# A nanobody against a Streptomycetaceae oxidoreductase

The starting design was a 125-residue nanobody, modelled with its CDR2 and CDR3 loops against a stretch of strands and loops on a Streptomycetaceae oxidoreductase. Every structure and binding effect described here was computed, and none was measured.

Target sequence: MDHVACRGGENFLKVWSHSGGRDSVDCYANRGRTNFGGWWVDRISTGNNDLIYYDENGDSVKIERWHDITFPNRPPKVSTIEIL

Starting nanobody: QVQLVESGGGSVQAGGSLRLSCAASGKTSSIKSVGWFRQAPGKEREGVAALLIKYGLTYYADSVKGRFTVSLDNAKNTVYLQMNSLKPEDTALYYCAAGIKGNTITRYEKSFDYWGQGTQVTVSA

Numbering runs sequentially along each chain, without an antibody scheme. In CDR3, the backbones of N103 and I105 hydrogen-bonded to the target's backbone at K62 and E64, much as neighbouring strands pair. Binder T106 and S111 hydrogen-bonded to target E64, while R107 and Y108 met the target's R65–H67 loop. CDR2 covered target V61, H67, I69 and F71, and its K54 formed a salt bridge with target D59.

Each mutant carried one binder mutation and was compared with the parent sequence, the best design up to that point.

## Around target I69

The I105Q mutant probably bound the target worse than the starting design. Besides making backbone hydrogen bonds, I105 had rested against target I69. Glutamine gave no reliable pose, so its contacts could not be read, but a polar amide may be a poor fit beside that hydrophobic side chain.

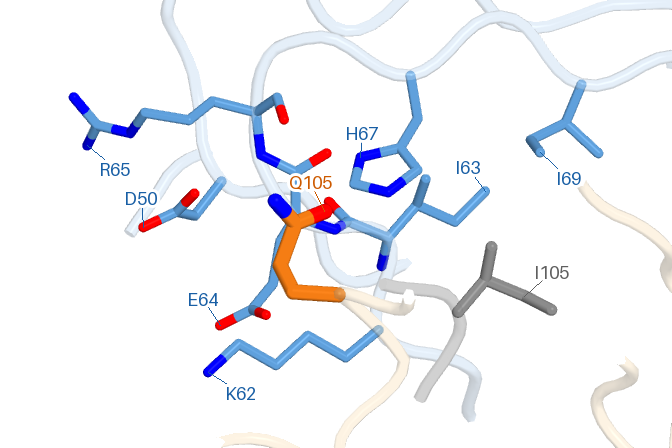
I105Q overlaid on the parent's pose near target K62, E64 and I69, with the old side chain gray, the new one orange and target residues blue. These views use one predicted model apiece and draw its polar contacts as dashes; the description keeps to bonds found in a majority of the models.

Against the target, the Y59W mutant was predicted to perform better than the parent, and it became the new parent sequence. Tryptophan lay against target H67 and I69, as tyrosine had, and its larger ring system plausibly covered them more fully. Nearby, binder I105 gained contact with H67, while R107 stopped packing against target W66.

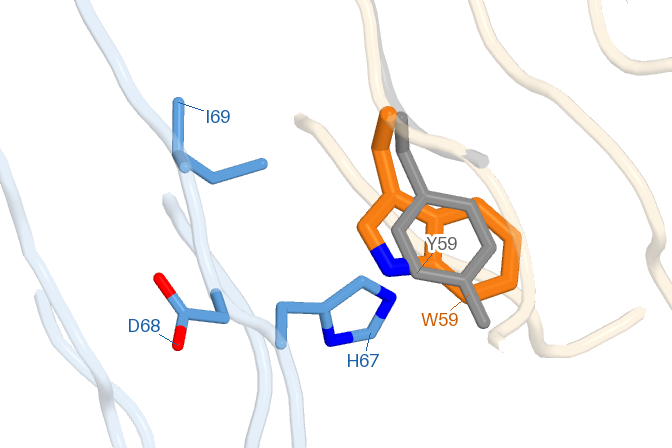
Y59W beside target H67, D68 and I69.

## CDR3 along target K62 to E64

With T104S on the binder, predicted affinity decreased. Threonine had packed against target K62 and E64, whereas serine, a methyl group smaller, only grazed them. Binder I105 lost its backbone hydrogen bond to E64 and its contact with target H67, and the K54 salt bridge disappeared. The methyl group may have helped seat the loop.

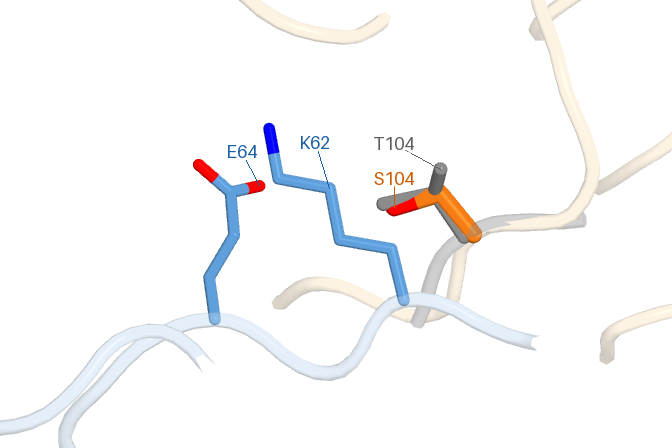
T104S beside target K62 and E64.

The I105L mutant probably bound about as well as the parent, which was retained. Leucine preserved the backbone hydrogen bonds and the packing against target I63 and I69, giving up only H67. Set beside the glutamine result, this suggested that hydrophobic character mattered more here than exact branching.

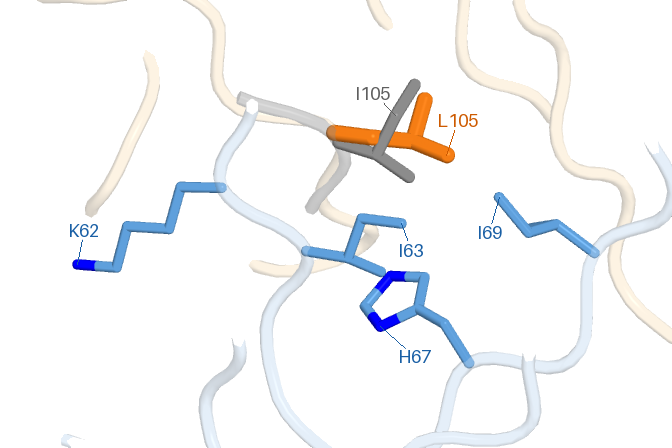
I105L among target K62, I63, H67 and I69.

In the prediction, the T106Q mutant performed far worse than the parent. Threonine had both hydrogen-bonded to target E64 and packed against it. Glutamine can also donate hydrogen bonds, but its polar group sits farther from the backbone and may have overshot. No trustworthy pose emerged to test that idea.

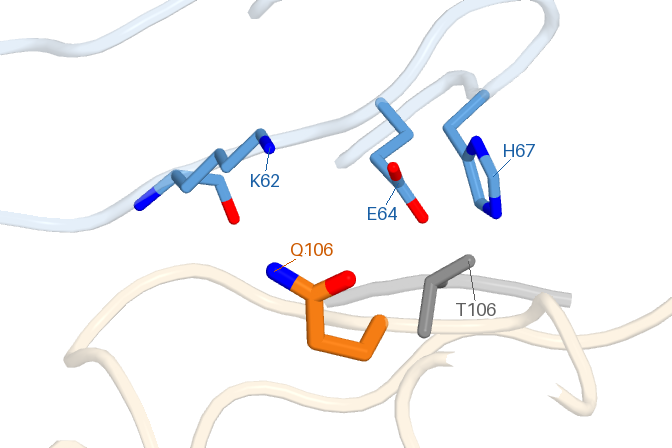
T106Q overlaid on the parent's pose near target K62, E64 and H67.

With T106Y, computed affinity fell far below the parent's. Again the complex could not be modelled with confidence. Tyrosine retains a hydroxyl but carries it at the end of a bulky ring, so it was unlikely to reproduce threonine's close approach to target E64.

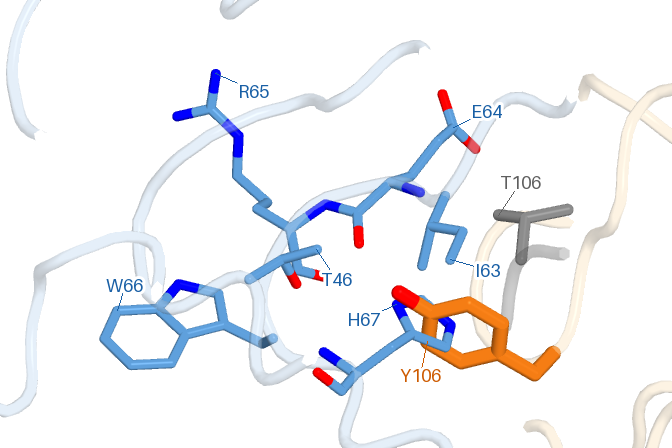
T106Y overlaid on the parent's pose near target E64, R65, W66 and H67.

## Beside target F71

The L57I mutant probably bound the target better, and the mutation was carried forward. Both leucine and isoleucine packed against target F71, so the contacts did not explain the gain. Branching closer to the backbone may have given a snugger fit against the aromatic ring.

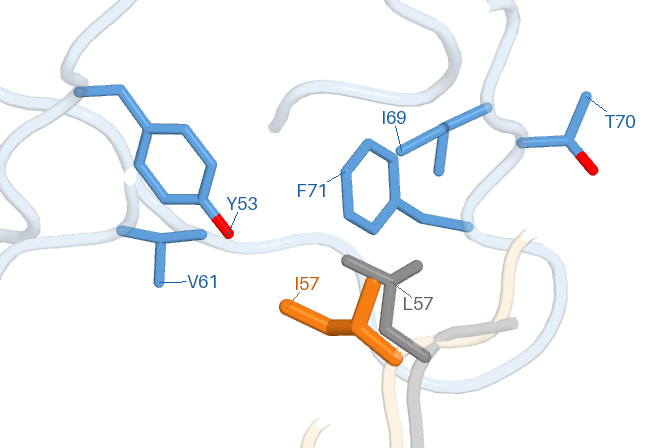
L57I near target V61, I69 and F71.

## Between target K62 and E64

Against the target, the T104I mutant was predicted to outperform the parent, and it took over that role. Isoleucine touched the same target residues as threonine, K62 and E64. Although charged at their tips, these side chains have hydrocarbon stems that can support nonpolar packing. The progression from serine through threonine to isoleucine suggested that more nonpolar bulk helped.

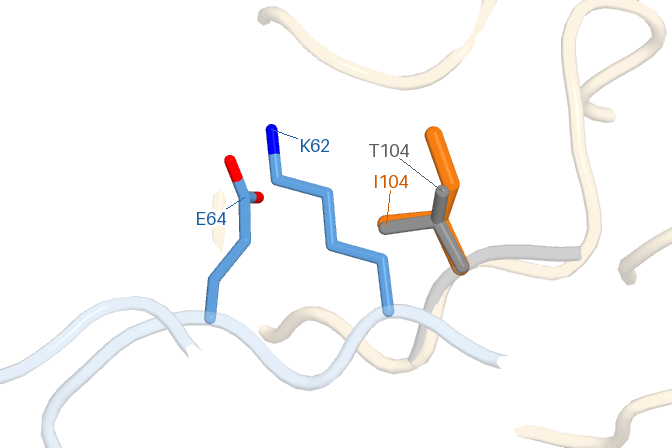
T104I beside target K62 and E64.

With I104E on the binder, predicted affinity dropped sharply. Glutamate kept the packing and added a salt bridge to target K62, but it also put a negative charge close to target E64, and binder S111 lost its hydrogen bond to that residue. Repulsion and the loss of nonpolar surface probably outweighed the new ion pair.

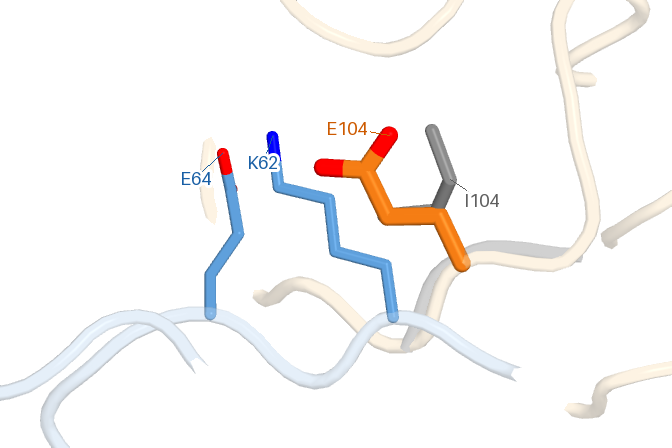
I104E beside target K62 and E64.

## CDR2 over target H67, I69 and V61

The W59T mutant probably bound far worse than the parent. Tryptophan had spanned target H67 and I69, but threonine reached only I69, and the salt bridge from binder K54 to target D59 was lost as well. Together with the tyrosine comparison, this pointed to a need for a broad side chain at binder position 59.

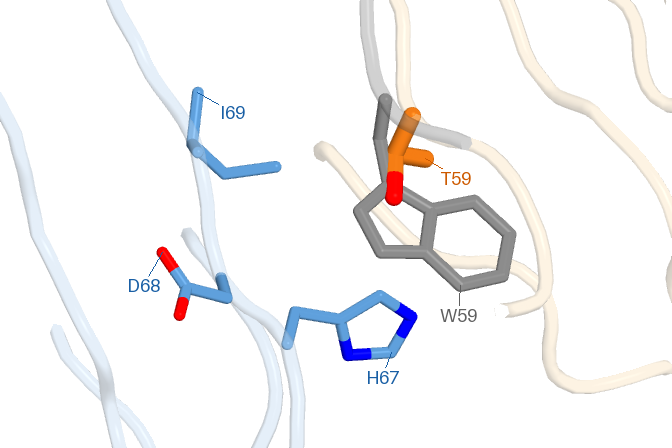
W59T beside target H67, D68 and I69.

In the model, the L52I mutant performed better than the parent and replaced it. Isoleucine packed against target V61 just as leucine had, while binder Y55 gained a hydrogen bond to target D59. The altered branching may have helped by settling the surrounding loop.

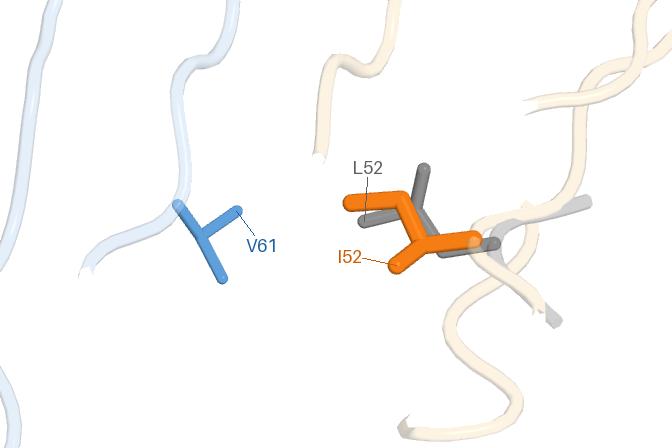
L52I beside target V61.

## The paired backbone of CDR3

With N103D, predicted affinity roughly matched the parent's, and asparagine stayed. Either residue hydrogen-bonded to target K62 backbone to backbone, an interaction that needs no particular side chain and may explain the tolerance. Binder Y55 lost its hydrogen bond to target D59 without an evident net cost.

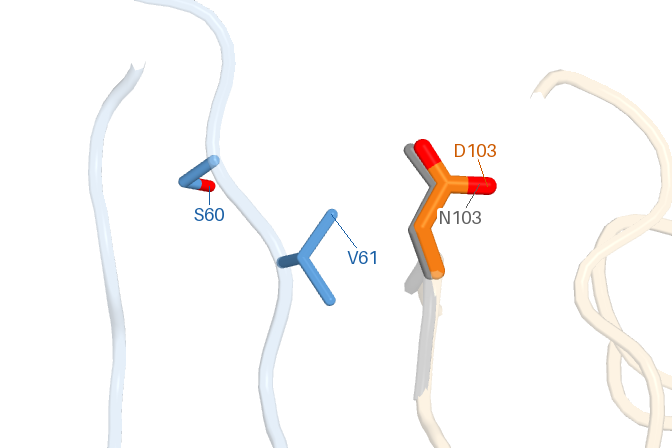
N103D near target S60 and V61.

The I105L mutant, now made in the updated parent, probably bound about equally well once more and was not adopted. The backbone hydrogen bonds and packing against target I63 survived. Leucine exchanged contact with target H67 for I69, and binder I52 came away from target V61. The two aliphatic side chains again appeared largely interchangeable.

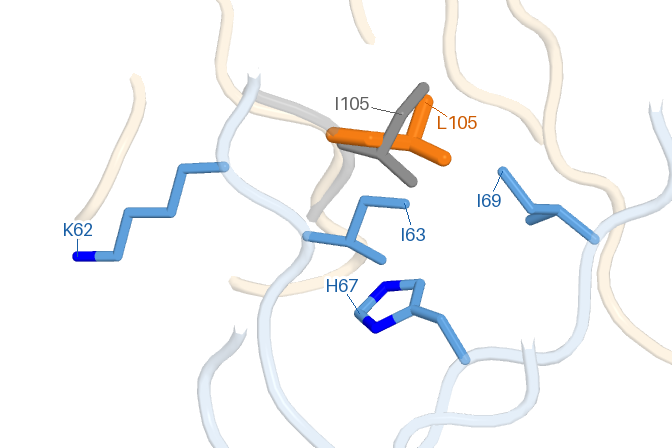
I105L in the updated parent, among target K62, I63, H67 and I69.

## Beside target D59 and V61

Against the target, the Y55W mutant was expected to perform better than the parent, and it became the parent sequence. Tyrosine had hydrogen-bonded to target D59 and packed against target V61. Tryptophan gave up the hydrogen bond and lay against both residues. Wider coverage seemed to be worth more than that polar contact, for which water can readily compete.

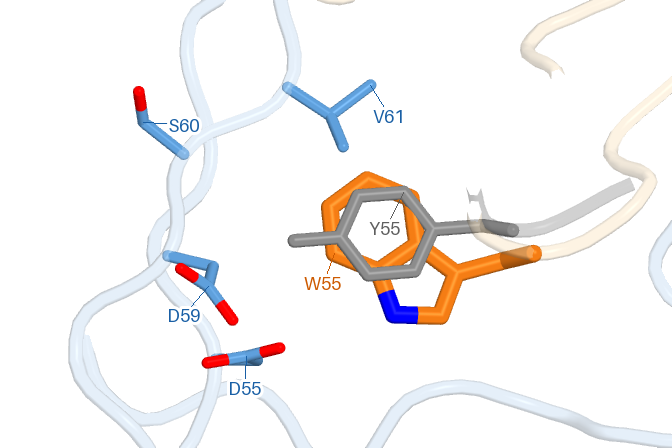
Y55W near target D55, D59, S60 and V61.

## Target E64 and the adjoining loop

With T106N on the binder, predicted affinity decreased greatly. Asparagine still touched target E64 but lacked threonine's hydrogen bond to it, and binder S111 lost its own bond to E64. Binder N103 gained contact with target V61, which evidently did not compensate. Even a small polar replacement seemed unable to match the placement of threonine's hydroxyl.

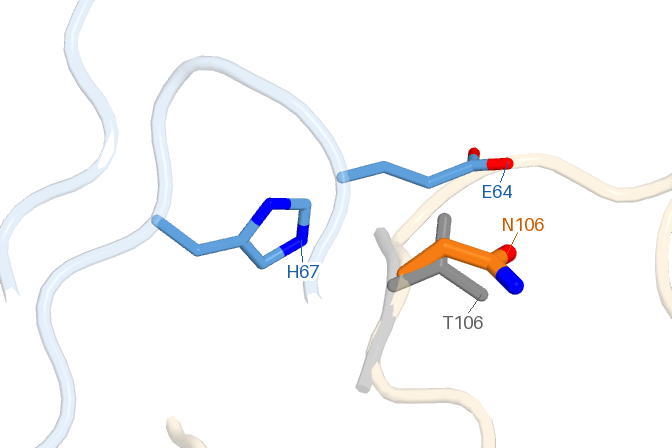
T106N beside target E64 and H67.

The R107L mutant probably bound the target worse. Arginine had hydrogen-bonded to the backbone of target W66 and packed against H67, whereas leucine kept only the bond from its own backbone to H67. Binder W59 and I105 also left H67, and I52 left target V61. New contacts from binder N103 and I105 to V61, and a salt bridge from binder K110 to target E64, apparently fell short of repairing the loss.

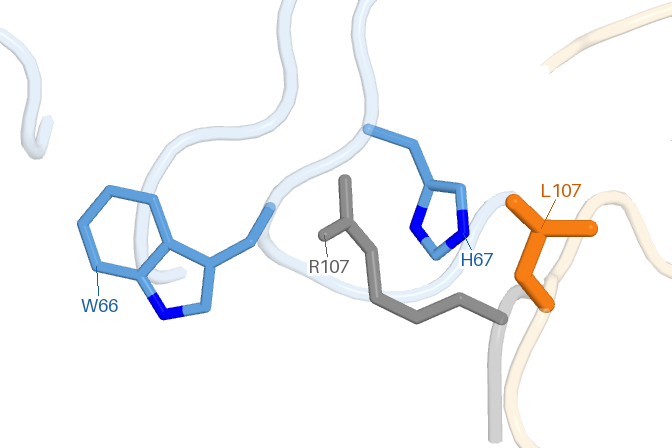
R107L beside target W66 and H67.

The T106D mutant was predicted to perform far worse than the parent. Aspartate still packed against target E64, but it replaced a hydrogen bond donor with a like charge. Binder S111 lost its bond to E64, and Y108 lost its hold on the backbone of target R65 and on H67, although N103 gained contact with target V61. Repulsion probably added to the cost of removing threonine, a cost seen with neutral replacements too.

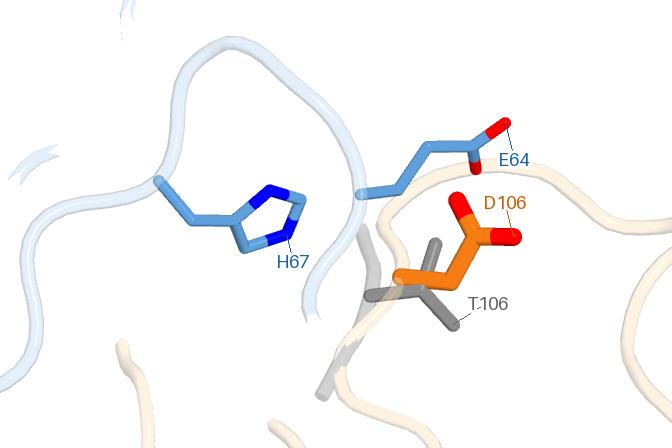
T106D beside target E64 and H67.

With R107M, computed affinity fell steeply relative to the parent. Methionine only brushed target H67 and made none of arginine's hydrogen bonds. Binder Y108 lost its contacts with target R65 and H67, and I52 lost target V61. Neither leucine nor methionine can donate a side-chain hydrogen bond to target W66, and the wider detachment from the loop may explain methionine's heavier penalty.

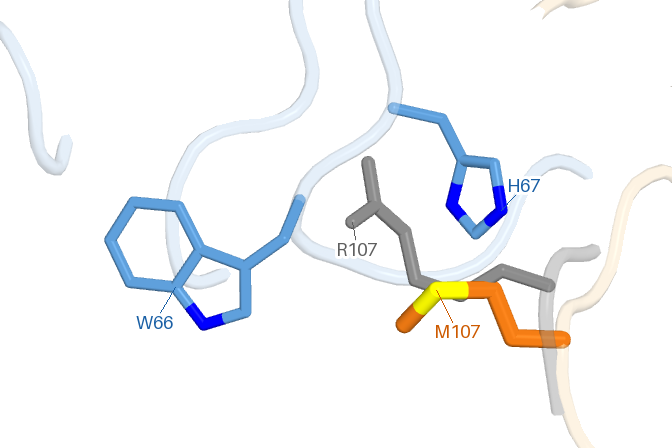
R107M beside target W66 and H67.

## What this target wants from a binder

The best design overall combined L52I, Y55W, L57I, Y59W and T104I. Its interface was modelled with confidence, and it was predicted to bind far better than the starting design.

Final nanobody: QVQLVESGGGSVQAGGSLRLSCAASGKTSSIKSVGWFRQAPGKEREGVAALIIKWGITWYADSVKGRFTVSLDNAKNTVYLQMNSLKPEDTALYYCAAGIKGNIITRYEKSFDYWGQGTQVTVSA

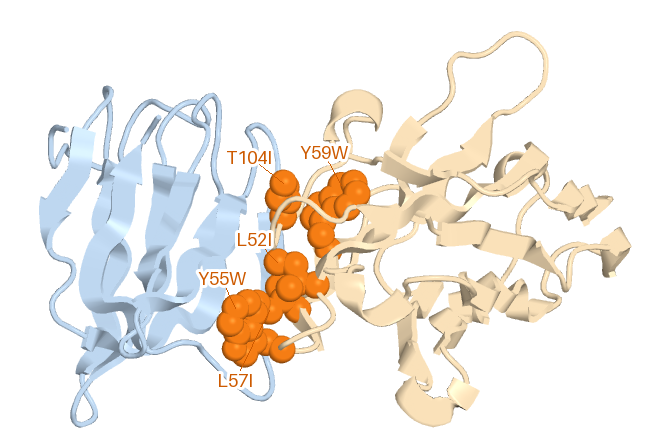
The whole final complex, with the target pale blue, the binder pale orange and side chains that differ from the start shown as orange spheres.

In CDR2, the predictions favored broad aromatic and branched hydrophobic side chains. Tryptophan suited binder position 55, over target D59 and V61, and binder position 59, over target H67 and I69. Isoleucine was preferred to leucine at 52 and 57, against target V61 and F71 respectively. Binder K54 kept its salt bridge to target D59, though it was never varied.

In CDR3, they favored preserving the backbone pairing with target K62 and E64. Binder position 103 accepted asparagine or aspartate, 104 did best with isoleucine, and 105 took isoleucine or leucine. The polar requirements were stricter: threonine at 106 for target E64, and arginine at 107 for target W66 and H67. Binder Y108 and S111 supported these contacts but were not themselves tested.

The predictions argued against shrinking binder positions 59 or 104, placing glutamine at 105, making any of the tested replacements at 106, or turning 107 nonpolar. Acidic side chains beside target E64 were especially disfavored, even when they offered a salt bridge to target K62.